# Designing an antibody against a KTSC domain-containing protein

The surface this antibody covers on its target, a KTSC domain-containing protein, combines helices rich in lysine and arginine with neighboring strands and loops. The heavy chain lies mainly over the strands and loops, while the light chain faces the helices.

Target sequence: MERKSVKSSKVKSIGYDEDTCILEVEFNNSSIYHYHGVPLKLYNRLMNDSSKGRFMKNKIRYKYKNSCIKK

Starting antibody Fv: VH: QVQLQQSGAELMKPGASVKISCKATGYTYKAIQIEWVKQRPGHGLEWIGEILLGFGNTNYNEKFKGKATFTADTSSNTAYMQLSSLTSEDSAVYYCARDNGTVDIPFAYWGQGTSVTVSS VL: DIKMTQSPSSMYASLGERVTITCKASQDIYSDVSWFQQKPGKSPKTLIYRSSNLDDGVPSRFSGSGSGQDYSLTISSLEYEDMGIYYCLQDEYLPYTFGSGTKLEIK

Structure prediction before any mutation:
């Protein structure tokens, strides 16, 4: 999955697969997570939000099942 | 057009359970968030919780844990809310709502409401 | 839980008057505010999302503004069809919470 680098204190890069609704997030500690069932519109909001760490905490982390693909 | 069709009004006895359906028709998406809302006269609107159709994730308002249970049938785009151990406090109109699938508009579409009356 | 303090609880206004309804959140909600109108016997209808965005088909006399903890809905020139109950909602934090509502009547 292709990821885009982002400007954030907590998030390094973000990718999205529209066909599977999987959000892939690389954090600055090098961990990588998948979040399942994230709609495209919410990915677009995340990419445009000035505080991606806050957005992940408030809008993604507790709403969507996740899996760690790299620690 | 997107529509949310809810099941009909229910007259219930205390202690019973009721199951309310919410069917999404029209244009639908792979990941549909269905929200449940309670409205009693004089109490405004209360968020009960949500279920993600297609993926099954649920989030409950802590106030309604143990009272409300969400299920879904993804093949028919239908969400269900069961209310258990009914009391007069559960007499209300219950709405389902969903987001706009292409633009981030939460609660963009509302069902017509299901009136639940618990005799006491 | 985020408390949404909505005011006023009810009001009377004249046709053509500028009307403002406010919601104050108990903490910053980062513009995750929607506004709804509910007419008697009807489901709520979305007016504004993300603080300031007008939903499709909503008359341009409606507008939203605010940031941080303080948000408002404005009707620039009140029309007879605008009577009803107005609610704000925050969806930044779980659980989602509504304001208590504002009943708007025309005198």
């Amino acid at each position: 999955m292709e990821r885009k680098s982002v400007k954030s204190s907590k998030v390094k890069s973000i990718g999205y697969d529209e066909d599977t609704c999987i959000l892939e997030v690389e954090f600055n500690n090098s961990s990588i997570y998948h979040y399942h069932g994230v709609p495209l519109k919410l990915y677009n909001r995340l990419m445009n939000d000035s505080s991606k760490g806050r957005f992940m905490k408030n809008k993604i982390r507790y709403k969507y099942k996740n899996s760690c693909i790299k620690k | 057009q997107v529509q949310l069709q809810q099941s009909g009004a229910e007259l219930m006895k205390p202690g019973a359970s009721v199951k309310i359906s919410c069917k999404a028709t029209g244009y639908t998406y792979k990941a549909i968030q269905i929200e449940w809302v309670k409205q009693r006269p004089g109490h405004g609107l209360e968020w009960i919780g949500e279920i993600l159709l297609g993926f099954g994730n649920t989030n409950y308002n802590e106030k309604f844990k143990g009272k409300a249970t969400f299920t879904a049938d993804t093949s028919s785009n239908t969400a269900y809310m069961q209310l258990s151990s009914l009391t007069s406090e559960d007499s209300a109109v219950y709405y389902c709502a969903r987001d706009n699938g292409t633009v981030d508009i939460p609660f963009a579409y509302w069902g017509q409401g299901t009136s639940v009356t618990v005799s006491s | 839980d985020i408390k949404m303090t909505q005011s006023p609880s009810s009001m009377y206004a004249s046709l053509g008057e500028r009307v403002t309804i406010t919601c104050k959140a108990s903490q910053d909600i980062y513009s995750d505010v929607s506004w709804f109108q509910q007419k008697p016997g009807k489901s709520p209808k979305t007016l504004i999302y993300r603080s300031s965005n007008l939903d499709d088909g909503v008359p341009s006399r409606f507008s939203g503004s605010g940031s941080g903890q303080d948000y408002s809905l404005t009707i620039s020139s009140l029309e007879y069809e605008d009577m009803g109950i107005y609610y704000c909602l925050q969806d930044e934090y779980l659980p989602y919470t509504f304001g208590s509502g504002t009943k708007l009547e025309i005198k």

Residues are numbered sequentially along each chain, without an antibody numbering scheme. All structures and binding effects here are computed, and none is measured in a laboratory. Each variant is compared with the incumbent, the best design so far.

1. Problem: What does heavy F55D do in CDR-H2? Solution: Predicted binding is much weaker. The phenylalanine rests against target H36 and G37, whereas aspartate finds no lasting partner, and heavy K30 loses its hydrogen bond to the backbone of target D19. A short, charged side chain seems a poor substitute for a broad ring here.

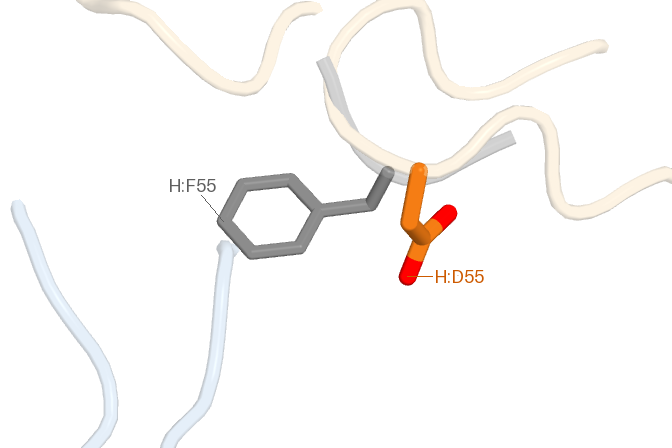
Heavy F55D, with the old binder laid onto the new pose and no target residue near enough to draw; close-ups show old side chains in gray, new ones in orange and target residues in blue. Dashes in these pictures mark polar contacts in a single prediction; only those that persist from model to model count as bonds in the text.

2. Problem: How does heavy Q33F fare in CDR-H1? Solution: The mutation is predicted to be neutral. Glutamine only grazes target K63 and Y64, while phenylalanine settles against both. The added contact brings no evident advantage, so the incumbent keeps glutamine.

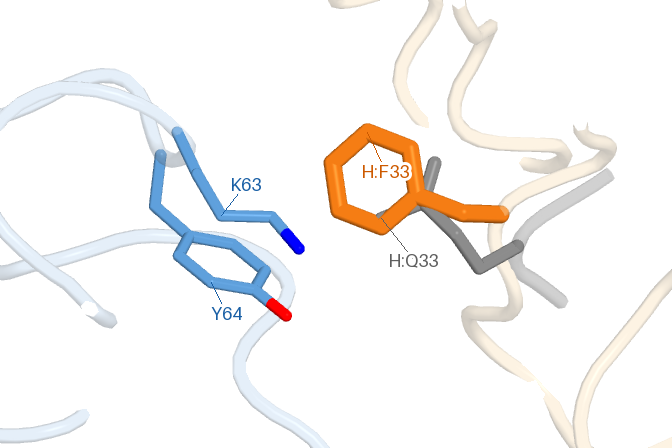
Heavy Q33F with target K63 and Y64.

3. Problem: What happens when light D91N removes a charge from CDR-L3? Solution: Predicted binding hardly changes, and the incumbent stays. The salt bridge to target K59 disappears, but the hydrogen bond from the binder's backbone survives. Light D32 also pairs with K59 in the incumbent, which may make this charge dispensable.

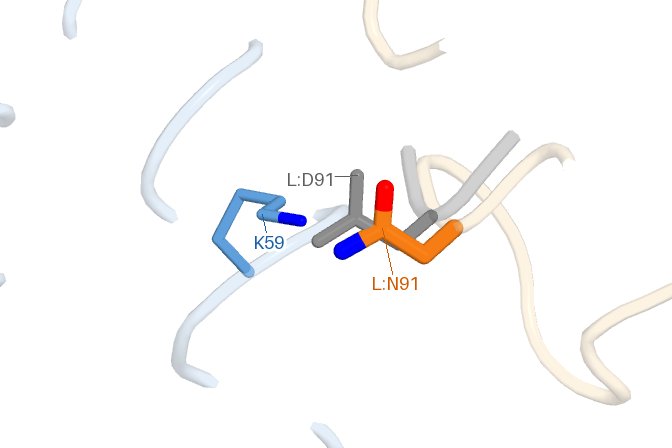
Light D91N with target K59.

4. Problem: What follows from heavy G101P in CDR-H3? Solution: Predicted binding is stronger, and this variant becomes the incumbent. Glycine and proline both merely brush target K41, so their contacts do not explain the gain. Proline restricts the backbone and may steady the loop, whose heavy D99 and N100 engage K41.

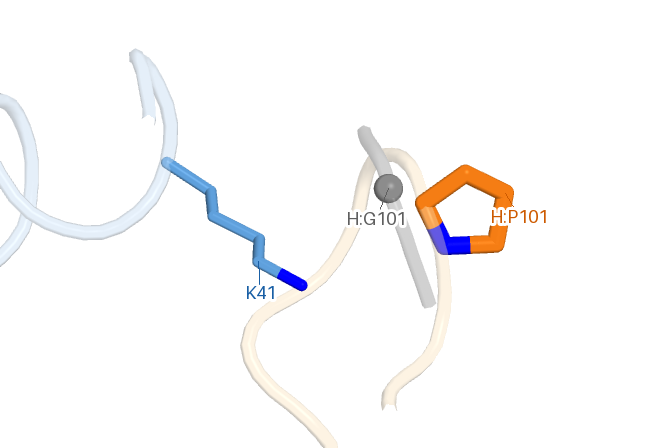
Heavy G101P with target K41.

5. Problem: What is the effect of heavy N59H in CDR-H2? Solution: It is predicted to be strongly deleterious. Asparagine sits lightly beside target Y62 and K63, while histidine hydrogen-bonds to the Y62 backbone and presses against K63. These added contacts do not account for the loss, though the larger ring may be awkward to accommodate.

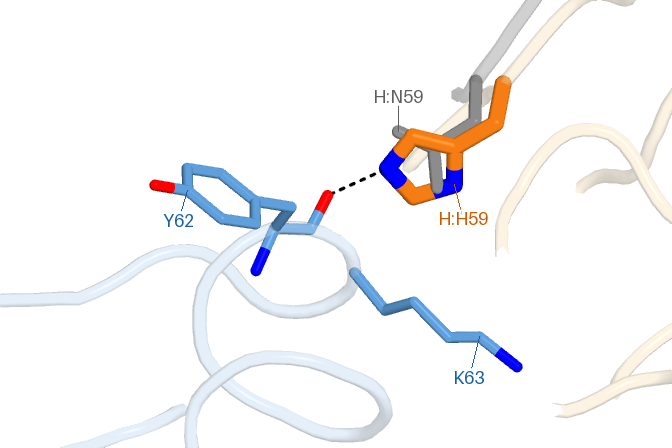
Heavy N59H with target Y62 and K63.

6. Problem: How does light R50S play out in CDR-L2? Solution: The variant has weaker predicted binding. Arginine lies against target R45, placing two positive charges close together, and serine makes no persistent contact. Arginines can stack despite their charge, so the lost contact plausibly outweighs any relief from repulsion.

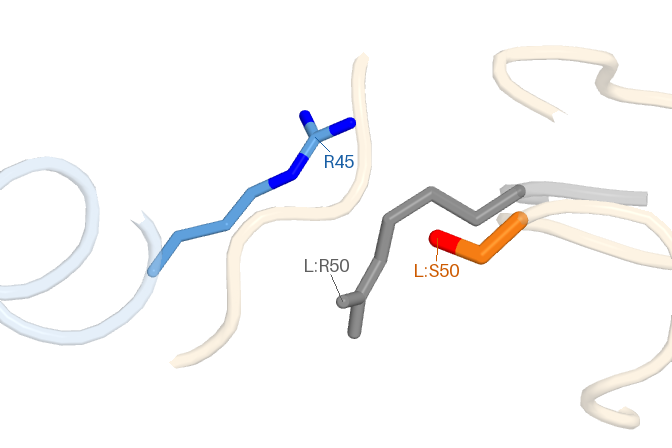
Light R50S with target R45.

7. Problem: What does heavy F55L do? Solution: Predicted binding is far weaker. In the current incumbent the ring covers target C21, H36 and G37, but leucine holds only C21. Heavy Y29 also loses target P39, heavy K30 loses C21, and the salt bridge from heavy E50 to target K63 breaks. Hydrophobicity alone appears insufficient here.

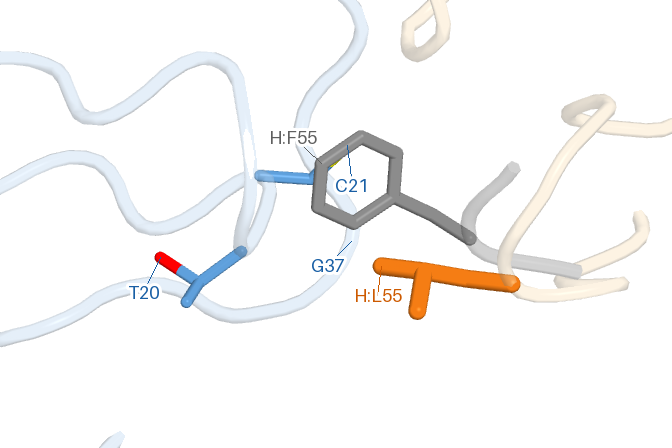
Heavy F55L, with the old binder laid onto the new pose, beside target T20, C21 and G37.

8. Problem: What comes of shortening a CDR-H2 side chain with heavy L52V? Solution: The mutation is predicted to be deleterious. Leucine fits against target G37 and Y64, which valine scarcely reaches, and heavy N100 loses its backbone hydrogen bond to target K41. New contacts form from heavy Q33, F55 and N57 to target Y64, T20 and H36, respectively, but apparently cannot replace leucine's reach.

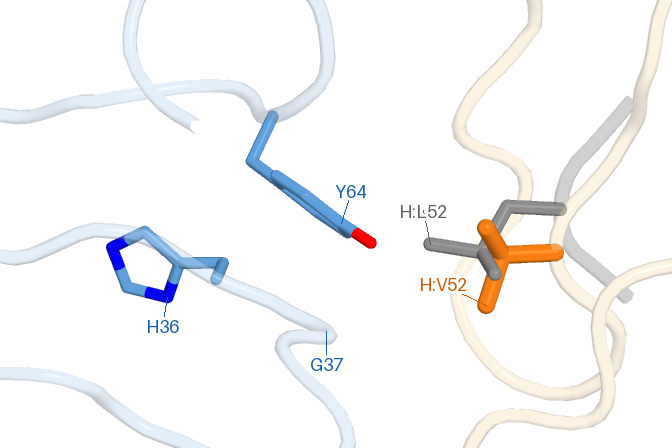
Heavy L52V with target H36, G37 and Y64.

9. Problem: How does heavy F55M compare? Solution: A large loss in binding is predicted. Of the ring's partners, target C21, H36 and G37, methionine keeps only a faint touch on G37. Heavy Y29, K30 and L52 also let go of target P39, C21 and Y64, respectively. A flexible chain seems unable to support this patch as a flat ring does.

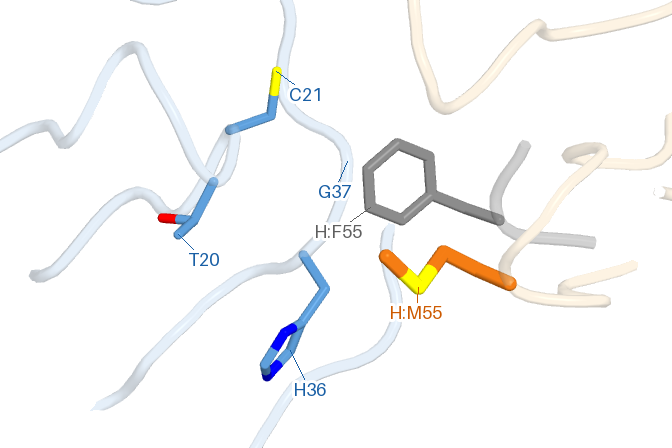
Heavy F55M with target T20, C21, H36 and G37.

10. Problem: What about heavy N59S? Solution: The predicted effect is neutral, leaving the incumbent in place. Like asparagine, serine only skims target Y62 and K63. Taken with the histidine variant, this suggests that the position suits a small polar residue.

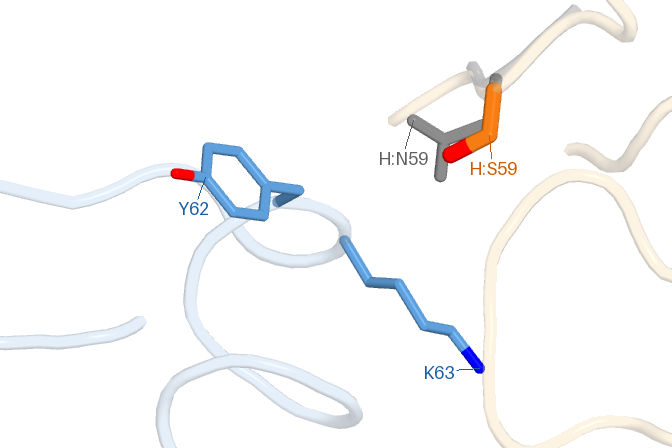
Heavy N59S with target Y62 and K63.

11. Problem: What does lengthening an acid in CDR-H3 with heavy D104E do? Solution: Predicted binding is about the same, so aspartate stays. Glutamate gives up contact with target K41 but still lies against target R45 and forms the salt bridge. Either acid seems able to serve this arginine.

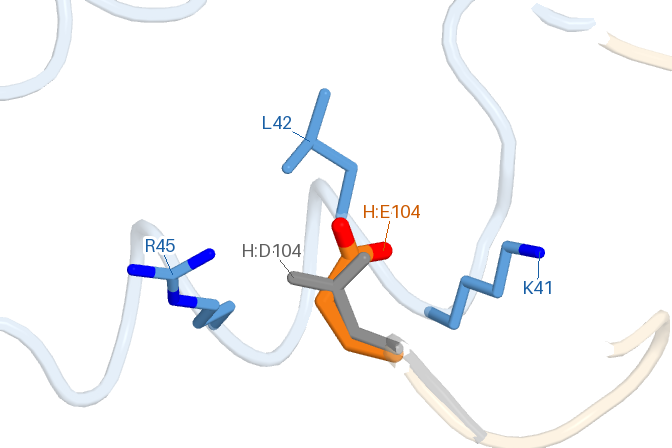
Heavy D104E with target K41, L42 and R45.

12. Problem: Where does heavy F55Y leave the design? Solution: It is predicted to be neutral and is not carried forward. Tyrosine loses target C21 but keeps H36 and G37. Heavy A31 gains contact with G37 as heavy L52 loses it, and heavy N59 hydrogen-bonds to the target Y62 backbone. Of the replacements tried here, only tyrosine preserves predicted binding, which points to the aromatic ring as the useful feature.

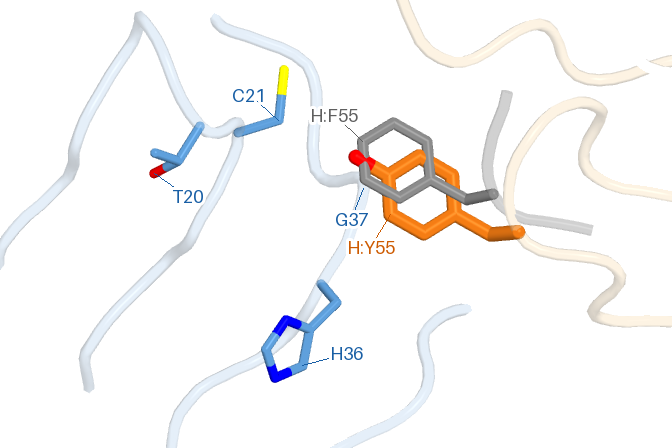
Heavy F55Y with target T20, C21, H36 and G37.

13. Problem: What results from light D32Y in CDR-L1? Solution: Predicted binding becomes much weaker. Aspartate forms salt bridges with both target R45 and K59, whereas tyrosine simply leans on R45. The antibody repositions, bringing heavy P101 against target L40 and K41 and heavy F55 against T20, while heavy Y29, K30 and E50 lose target P39, C21 and K63, respectively. The compact acid probably helps anchor the whole arrangement.

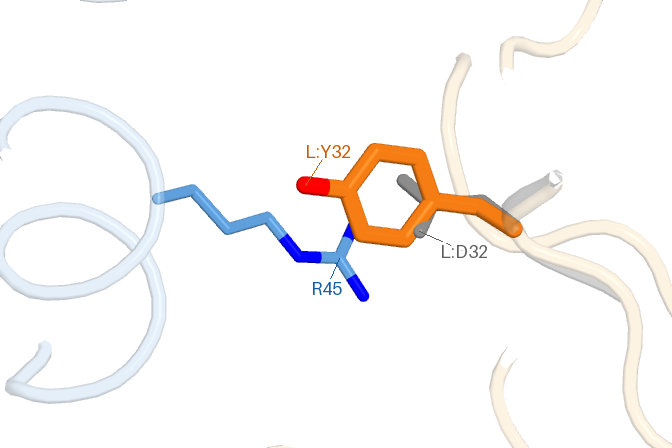
Light D32Y, with the old binder laid onto the new pose, beside target R45.

14. Problem: How does light Y93K fare in CDR-L3? Solution: The mutation is predicted to be beneficial, and it joins heavy G101P in the incumbent. Both tyrosine and lysine rest against target N58, but neighboring light E92 now also nestles against target R54. Lysine forms no salt bridge with the target, so the gain may come indirectly from a better-seated loop.

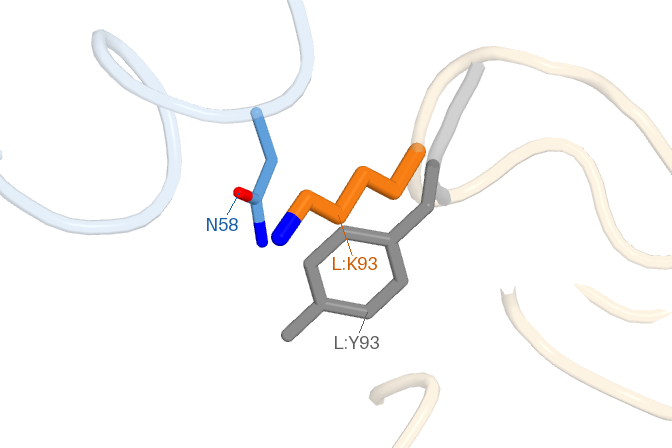
Light Y93K with target N58.

15. Problem: What does heavy E50Y do in CDR-H2? Solution: A strongly deleterious effect is predicted. Tyrosine trades the salt bridge to target K63 for contact with that lysine and a hydrogen bond to its backbone. Heavy N59 switches its hydrogen bond from the K63 backbone to that of target Y62, and heavy K30 and L52 lose their packing against target D19 and G37, respectively. Lost charge pairing and added bulk may both contribute.

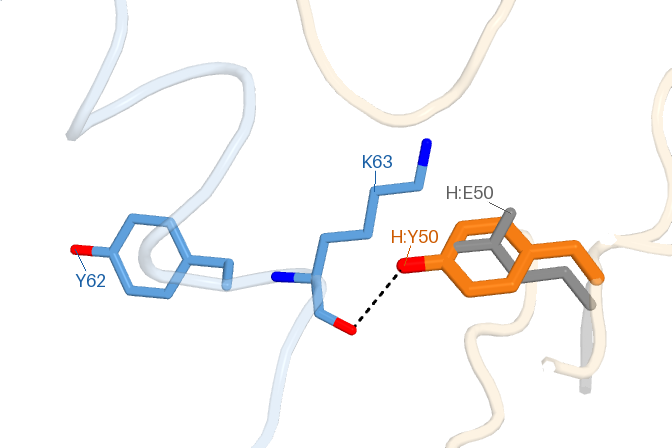
Heavy E50Y with target Y62 and K63.

16. Problem: What happens with light E92A in CDR-L3? Solution: Predicted binding is essentially unchanged, and the incumbent stands. Glutamate lies against target R54 and N58, with a salt bridge to the first and a hydrogen bond to the second, while alanine only brushes target N58 and K59. Light K93 also loses N58, and heavy K30 eases away from target D19. The contacts do not explain this tolerance, which casts doubt on light E92 as the source of the gain from Y93K.

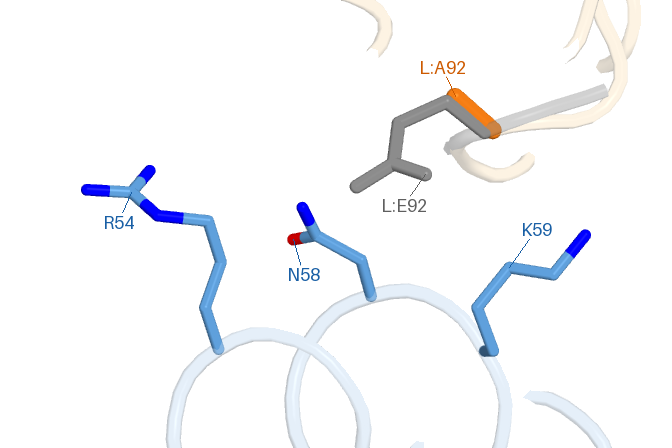
Light E92A with target R54, N58 and K59.

The best design overall carries heavy G101P and light Y93K. Its predicted binding is stronger than that of the starting antibody, and its interface is modelled with confidence.

Final sequence: VH: QVQLQQSGAELMKPGASVKISCKATGYTYKAIQIEWVKQRPGHGLEWIGEILLGFGNTNYNEKFKGKATFTADTSSNTAYMQLSSLTSEDSAVYYCARDNPTVDIPFAYWGQGTSVTVSS VL: DIKMTQSPSSMYASLGERVTITCKASQDIYSDVSWFQQKPGKSPKTLIYRSSNLDDGVPSRFSGSGSGQDYSLTISSLEYEDMGIYYCLQDEKLPYTFGSGTKLEIK

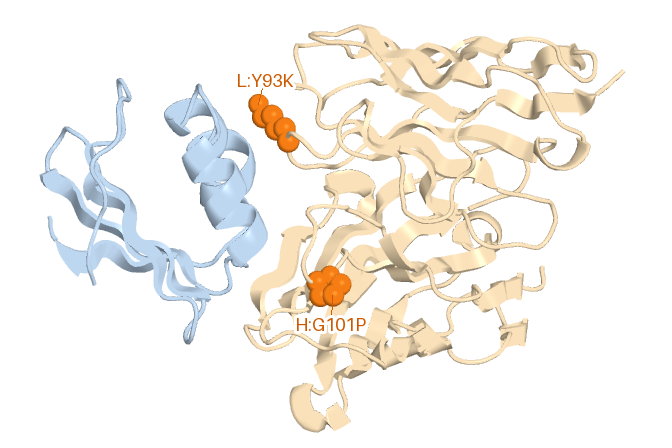
The whole final complex, with the target in pale blue, the binder in pale orange and side chains that differ from the start as orange spheres.

For this target, the predictions favor acids at particular basic residues: light D32 between target R45 and K59, and heavy E50 at target K63. Heavy 104 accepts either acid opposite R45, while the charges at light 91 and 92 can each be removed with little predicted effect. Around target H36, G37 and Y64, the preference is for an aromatic ring at heavy 55 and the reach of leucine at heavy 52. Proline at heavy 101 and lysine at light 93 are also favored, though their contacts leave the reasons uncertain.

The predictions argue against tyrosine in place of light D32 or heavy E50, nonaromatic residues at heavy 55, and histidine at heavy 59, where a small polar side chain suffices. They also discourage trimming light R50 to serine merely because it faces another arginine.